Engineer: An arginine on a target loop sits between both chains of this antibody Fv. The target is the HPt domain of rice pseudo histidine-containing phosphotransfer protein 1.

Target sequence: SPNFVEEVVTLFFKDSGRLMSNIEQALEKYPRDFNRWDTYMQQLKGSCSSIGASRMKNECMSFRDSCGQGNVEGCMRSFQKVKREHAVLRQKLESY

Starting design: VH: QVQLVQSGAEVKKPGASVKVSCKASGYSFTSYYIEWVRQAPRQGLEWMGEILPYLGTTRLNQKFKDRVTMTRDTSTSTVYMELSSLRSEDTAVYYCARDYKKILLAYWGQGTLVTVSS VL: DIVMTQTPLSLSVTPGQPASISCRSSQSLVDDNGKINLYWYLHKPGQPPQLLIYEGSNRYSGVPDRFSGSGSGTDFTLKISRVEAEDVGVYYCMQPLEEPFTFGGGTKVEIK

Modelled complex:
Amino acid sequence: SPNFVEEVVTLFFKDSGRLMSNIEQALEKYPRDFNRWDTYMQQLKGSCSSIGASRMKNECMSFRDSCGQGNVEGCMRSFQKVKREHAVLRQKLESY
Amino acid sequence: QVQLVQSGAEVKKPGASVKVSCKASGYSFTSYYIEWVRQAPRQGLEWMGEILPYLGTTRLNQKFKDRVTMTRDTSTSTVYMELSSLRSEDTAVYYCARDYKKILLAYWGQGTLVTVSS
Amino acid sequence: DIVMTQTPLSLSVTPGQPASISCRSSQSLVDDNGKINLYWYLHKPGQPPQLLIYEGSNRYSGVPDRFSGSGSGTDFTLKISRVEAEDVGVYYCMQPLEEPFTFGGGTKVEIK
């Protein structure tokens, strides 16, 4: 039904918003816990894959690469890009 | 190839301030934390805090938070540690150190002796 | 703050003989991921401290294989299988599990 797609998109934004909030708090509270950051980002990446959000997914992947390198700046910059792509995606899907 | 070069020794009177510089080269300056550690004569090592040069944000040992300020200048790849209200027990060698990937305090500067005496 | 207690305070060793240094923490240094948050440093006279062992047992690049770290939980050991003249200095354990990062009081190693 048409409401099924709308419900799936609504659930995605609720879950991704929560995950992004968790990541943002973890960056502040656990400033060198790359494993914790990566775990949340892995979940967010999975959600992006489920709805085909490939631009946002690519930024999640960049974040995870920086985590593997221990590159704090890279993690933070990639997370800002994830937030930007999330906002772009939300605007795009709400205009339907 | 990573180098951390610190400013020279200083002699200060009680109540004064000191600002030690640490110039970094050989790596992406903004990507990793820089730590500050000191050692008073005949004593062990004591962590003072850290700065992330990317944002200039700091995390400080509560023992020092009222007296220490850490800043950076990205155009010169230099961090600074300023300790105010100096006392004789602040006489120490002050080191900057840099993490390497996920390994903490992997590279150290040469140290800066600060002597506090009347 | 996590208290780090090293023993002995000093150690006098005949060249070529083994040395063993103990570090005990006031709480477990093993985090949720199983990582051991214990580092070993050597502070030689006239030089800055240098990293020897990270994360319990991993030898840092360029560190001779006569150095080994072991232990988990709250009890850790640094061993030098054959002490050489260049190994003289003060050895420190350090934990970065919680802020402030804290060091042990140091173990001075000397040659007899």

Analyst: That is target Arg32, which starts with salt bridges to heavy Glu50 and light Glu99. Nearby, heavy CDR-H1 and CDR-H2 meet the helix bearing target Val72, Glu73, Met76 and Arg77. Numbering is sequential along each chain. All structures and binding effects here are computed, not measured.

Engineer: Is this binder improved by heavy Thr30Arg/Tyr32Thr?

Analyst: It appears not; predicted binding hardly changes. Heavy Arg30 replaces a hydrogen bond to target Glu73 with a salt bridge, but approaches the like-charged target Arg77. Heavy Thr32 loses the ring's packing on target Gly70 and Asn71. Gains and losses may cancel, and the starting design remains the current lead.

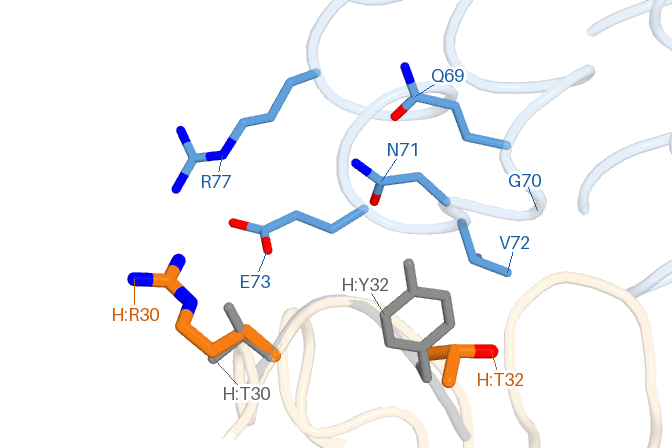
Heavy Thr30Arg/Tyr32Thr near target Gly70, Glu73 and Arg77, with old side chains gray, new ones orange and target residues blue. These views use one predicted model apiece and draw its polar contacts as dashes; a bond that most other predictions lack is treated as absent in the text.

Engineer: Describe how the light Asn33Met/Lys35Leu variant binds compared with the current lead.

Analyst: It is predicted to bind more tightly and becomes the current lead. Light Asn33 only grazes target Asp33 and Asn35, whereas methionine lies against target Arg36. Light position 35 has no lasting contact either way, and heavy Lys101 gains packing on target Gln69. Neither substitution can take sole credit.

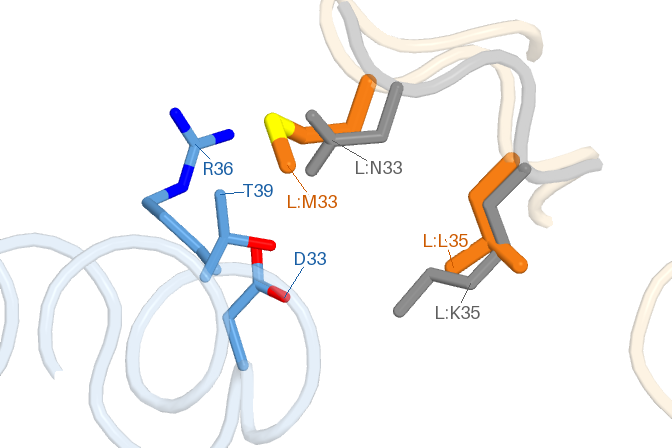
Light Asn33Met/Lys35Leu near target Asp33, Arg36 and Thr39, with the old binder overlaid on the new pose.

Engineer: Is binding preserved, improved, or reduced following light Glu99Tyr/Phe101Trp?

Analyst: Improved, in the prediction, and both substitutions carry forward. Light Glu99 by now only brushes target Pro31; tyrosine packs there and hydrogen-bonds to target Arg32. Light Trp101 keeps phenylalanine's contact with that arginine. Broad rings plausibly suit the proline and the flat guanidinium group.

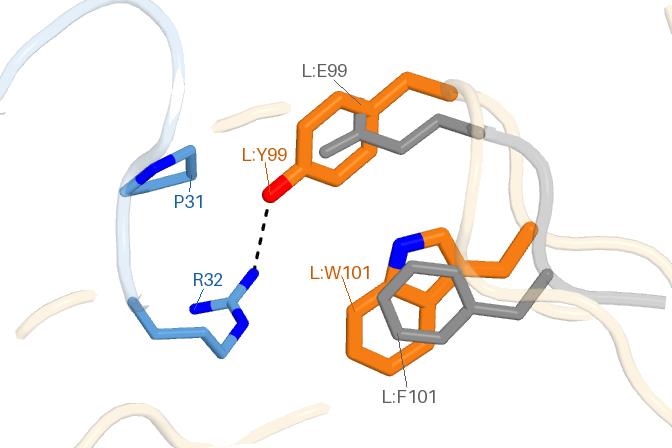
Light Glu99Tyr/Phe101Trp beside target Pro31 and Arg32.

Engineer: Where does heavy Arg59His with light Trp101Pro land relative to the current lead?

Analyst: On par, as modelled, so neither is kept. Heavy His59 still rests on target Pro31 but loses arginine's salt bridge and hydrogen bond to target Glu28. Light Pro101 scarcely reaches target Arg32. New packing on target Gly68 and Thr39 may compensate.

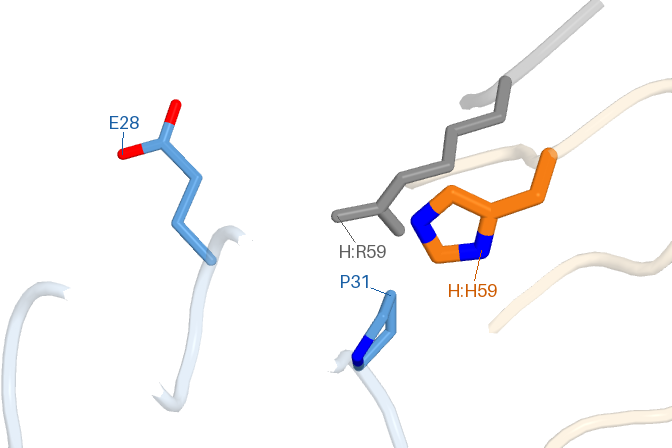
Heavy Arg59His with target Glu28 and Pro31.

Engineer: Is the binder improved by heavy Ser31Asn/Glu50Val?

Analyst: It appears not; computed binding is similar, and the current lead stays. Heavy Asn31 loses serine's side-chain hydrogen bonds but keeps the backbone ones to target Val72 and Glu73. Heavy Val50 gives up a salt bridge to target Arg32, perhaps tolerable because that arginine has other partners.

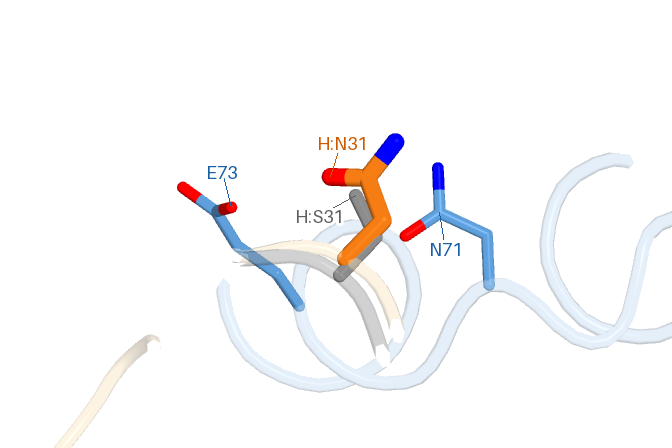
Heavy Ser31Asn with target Asn71 and Glu73.

Engineer: How does the light Met33Ser variant bind by comparison?

Analyst: It is predicted to bind much as the current lead does, and is not adopted. Serine loses the packing on target Arg36, so that contact looks dispensable.

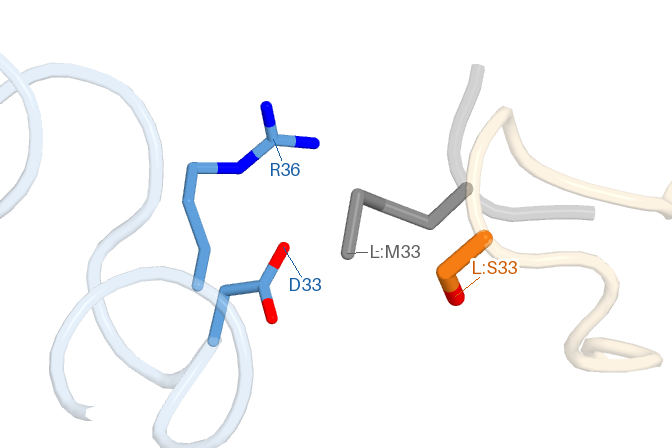
Light Met33Ser near target Asp33 and Arg36.

Engineer: Is binding preserved, improved, or reduced following heavy Tyr32Phe?

Analyst: Preserved, by prediction, and tyrosine stays. Phenylalanine still covers target Gly70, but loses packing on target Asn71 and the hydrogen bond to the backbone of target Gln69. The hydroxyl seems to add little.

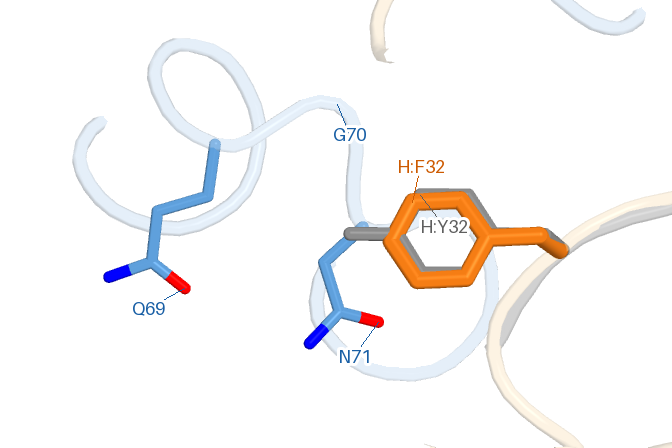
Heavy Tyr32Phe with target Gln69, Gly70 and Asn71.

Engineer: Where does light Tyr60Phe/Tyr99Glu land?

Analyst: Below the current lead in predicted binding, so it is dropped. Light position 60 has no stable contact either way. Light Glu99 loses tyrosine's packing on target Pro31 and hydrogen bond to target Arg32, which also loses its salt bridge to heavy Asp99. That points toward the glutamate without isolating it.

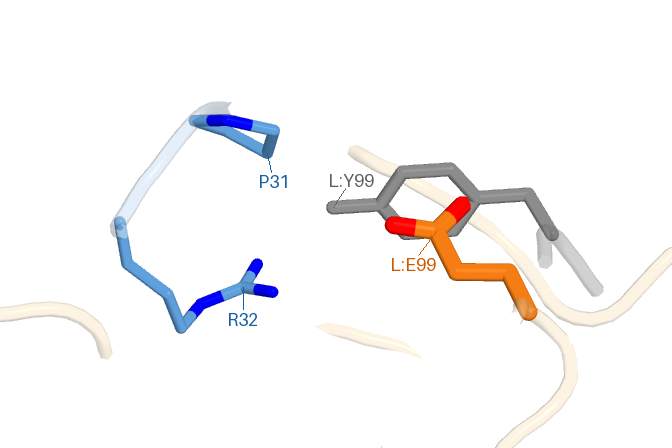
Light Tyr99Glu beside target Pro31 and Arg32.

Engineer: Is the binder improved by heavy Leu52Asn with light Trp101Phe?

Analyst: It appears not; predicted binding worsens greatly, and the pair is discarded. Heavy Leu52 packs against target Val72 and Met76, a hydrophobic patch that polar asparagine hardly reaches. Light Phe101 only skims target Arg32. Since proline is tolerated there in another pair, losing the leucine is the likelier cause.

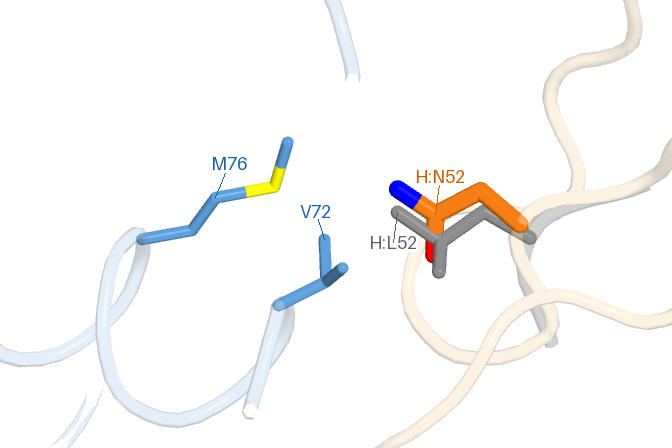
Heavy Leu52Asn with target Val72 and Met76.

Engineer: Describe how heavy Lys101Asn with light Tyr99Trp compares.

Analyst: It is expected to bind more weakly, so the current lead stands. Heavy position 101 makes only glancing contact with either residue. Light Trp99 loses the packing on target Pro31 and the hydrogen bond to target Arg32. The bulkier ring may fit poorly, though either substitution could contribute.

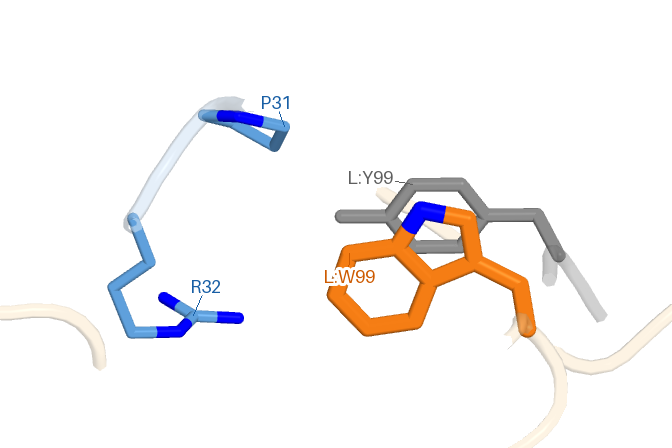
Light Tyr99Trp beside target Pro31 and Arg32.

Engineer: Is binding preserved, improved, or reduced following light Asp32Glu?

Analyst: Reduced, as computed, so aspartate stays. Both acids form a salt bridge with target Arg36, and the contacts offer no clear explanation. The shorter side chain may simply hold that bridge more comfortably.

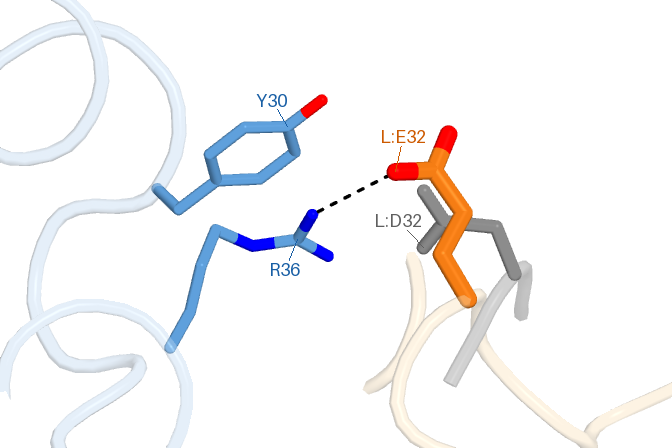
Light Asp32Glu with target Tyr30 and Arg36.

Engineer: Where does heavy Thr30Tyr land?

Analyst: Below the current lead, by prediction, and it is set aside. Threonine's hydrogen bond to target Glu73 gives way to ring packing, and heavy Ser31 loses its backbone bond to the same glutamate. The ring may disturb the loop's close fit.

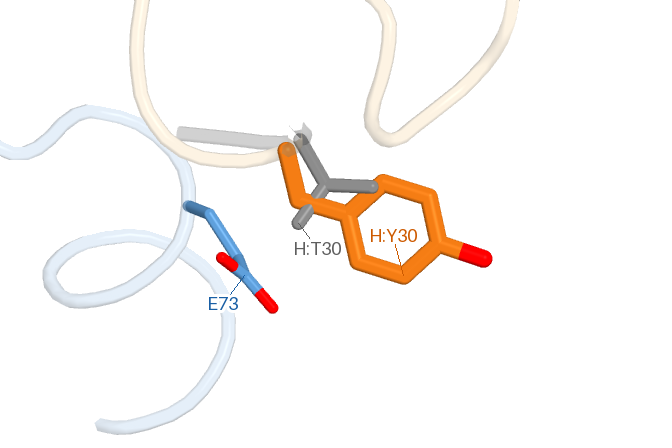
Heavy Thr30Tyr with target Glu73.

Engineer: Is the binder improved by light Asp31Asn?

Analyst: It appears not; predicted binding is about the same, and aspartate stays. Neither residue holds a contact with the target, which may be why removing the charge matters little.

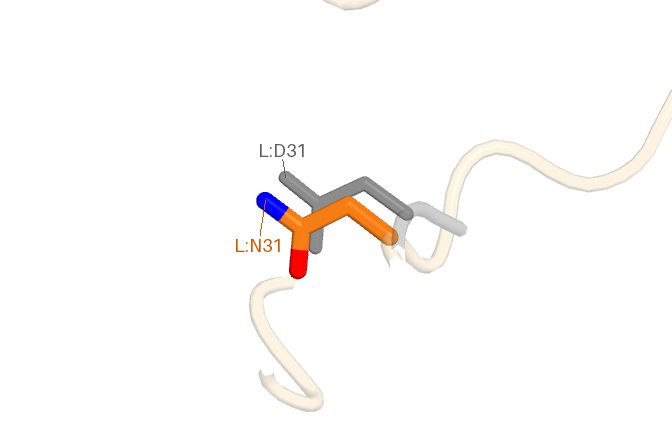
Light Asp31Asn, with no target residue close enough to draw.

Engineer: How does the heavy Tyr54Gln variant bind by comparison?

Analyst: It is predicted to bind far more weakly and is dropped. Tyrosine spans target Glu73, Met76 and Arg77, while glutamine reaches only the first. The broad ring probably covers the methionine and the nonpolar stems of its charged neighbors as a flexible amide cannot.

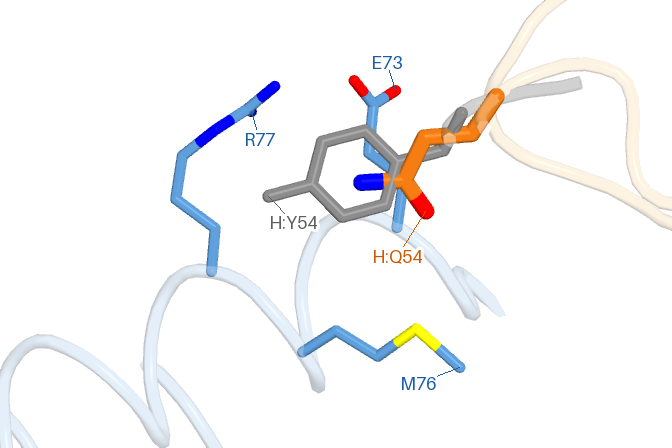
Heavy Tyr54Gln with target Glu73, Met76 and Arg77.

Engineer: Is binding preserved, improved, or reduced following light Tyr99Leu?

Analyst: Preserved, in the model, and tyrosine remains. Leucine gives up the contacts with target Pro31 and Arg32, so their loss alone cannot explain the glutamate and tryptophan variants. Charge, bulk or the accompanying substitutions may matter more.

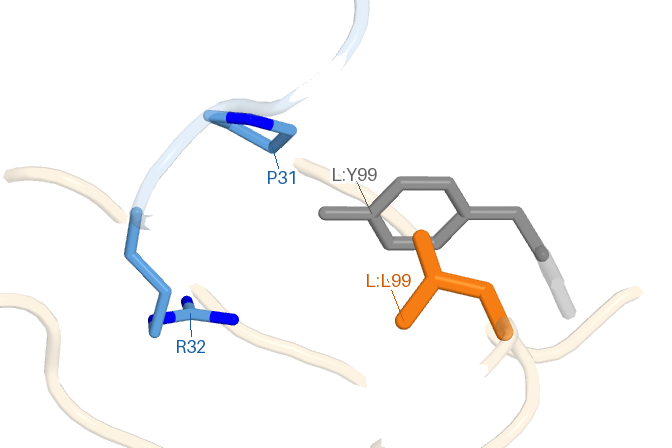
Light Tyr99Leu beside target Pro31 and Arg32.

Engineer: Where does heavy Tyr100Asp land?

Analyst: Slightly above the current lead in predicted binding, and it takes over. Neither residue has a persistent target contact. Heavy Lys102 gains packing on target Gly68 and heavy Leu104 eases off target Arg32, but both shifts also occur in variants that gain nothing, leaving this result unexplained.

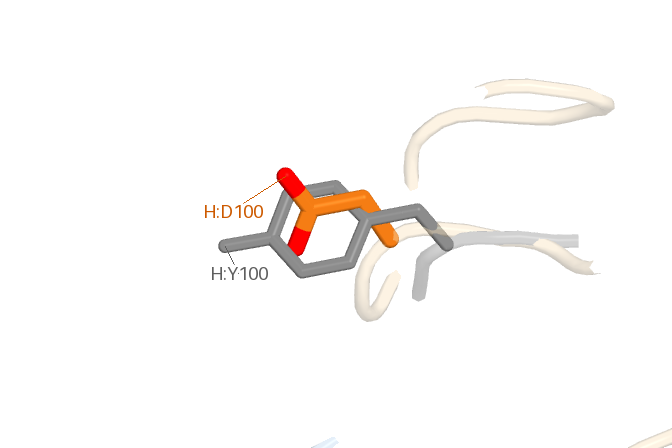
Heavy Tyr100Asp, with no target residue close enough to draw.

Engineer: Is the binder improved by light Met33Asn?

Analyst: It appears not; modelled binding worsens slightly, so methionine stays. The reversion trades packing on target Arg36 for a hydrogen bond to target Asp33. Serine loses that packing without penalty, so asparagine itself may be a slightly poorer fit.

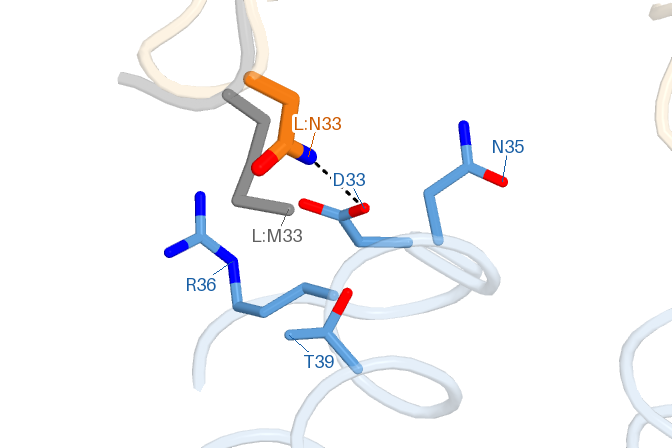
Light Met33Asn near target Asp33, Asn35, Arg36 and Thr39.

Engineer: Describe how the heavy Leu104His variant compares.

Analyst: It is predicted to bind slightly more tightly and becomes the current lead. Leucine only grazes target Arg32, histidine makes no lasting contact, and heavy Lys102 loosens its hold on target Phe34, Asn35 and Gly68. These contacts do not account for the gain.

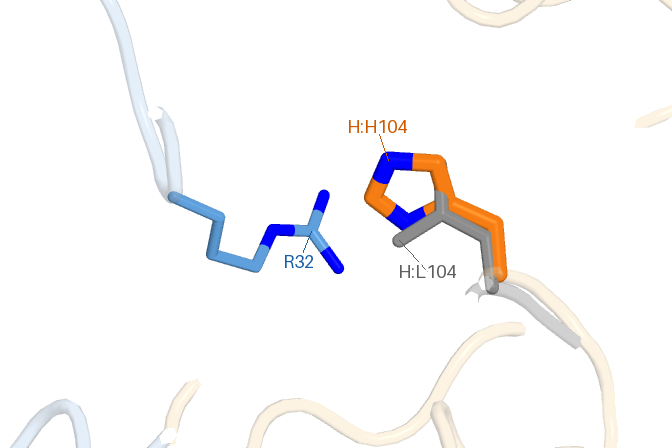
Heavy Leu104His near target Arg32.

Engineer: Is binding preserved, improved, or reduced following heavy Lys102Arg?

Analyst: Preserved, by prediction, so lysine stays. Arginine hydrogen-bonds to target Asn35, which lysine only brushes. Meanwhile heavy Arg59 and light Tyr99 lose their packing on target Pro31, possibly offsetting that bond.

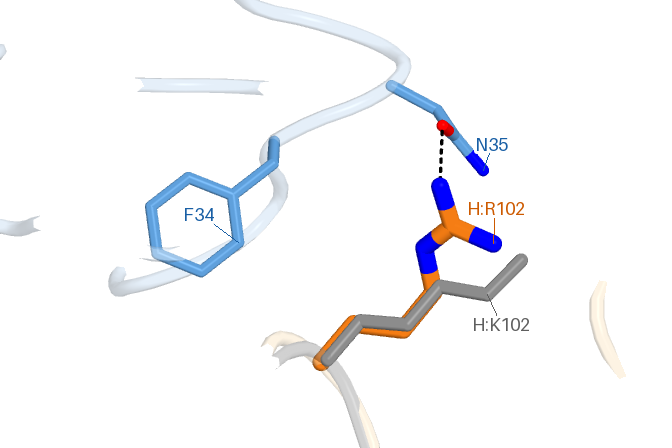
Heavy Lys102Arg with target Phe34 and Asn35.

Engineer: Which design is best overall?

Analyst: The one with heavy Tyr100Asp/Leu104His and light Asn33Met/Lys35Leu/Glu99Tyr/Phe101Trp. It is predicted to bind far better than the start, with a confidently modelled interface.

Final design: VH: QVQLVQSGAEVKKPGASVKVSCKASGYSFTSYYIEWVRQAPRQGLEWMGEILPYLGTTRLNQKFKDRVTMTRDTSTSTVYMELSSLRSEDTAVYYCARDDKKIHLAYWGQGTLVTVSS VL: DIVMTQTPLSLSVTPGQPASISCRSSQSLVDDMGLINLYWYLHKPGQPPQLLIYEGSNRYSGVPDRFSGSGSGTDFTLKISRVEAEDVGVYYCMQPLEYPWTFGGGTKVEIK

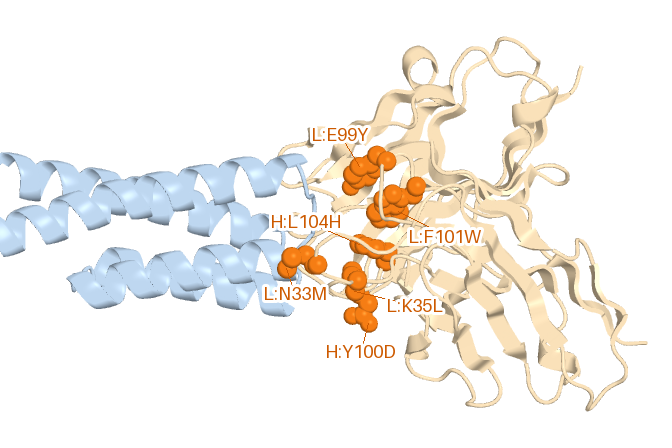
The final complex, target pale blue and binder pale orange, with side chains that differ from the start as orange spheres.

Engineer: What does this target want from a binder?

Analyst: The predictions most strongly favor hydrophobic cover around target Met76: an aromatic ring at heavy 54 and probably leucine at heavy 52. Alongside, they favor a CDR-H1 that keeps the backbone bonds from heavy 31 to target Val72 and Glu73, with threonine preferred to tyrosine at heavy 30.

Target Arg32 is modelled among acids, heavy Glu35, Glu50 and Asp99, and rings, heavy Tyr33 and light Tyr99 and Trp101, though several of those contacts seem dispensable. Light 99 accepts tyrosine or leucine. Near target Arg36, the predictions favor aspartate at light 32 and methionine or serine at light 33. They slightly favor heavy Asp100 and His104, without direct contacts to explain why.

They argue against amides over the hydrophobic patch, a longer acid at light 32 and, less certainly, glutamate or tryptophan at light 99.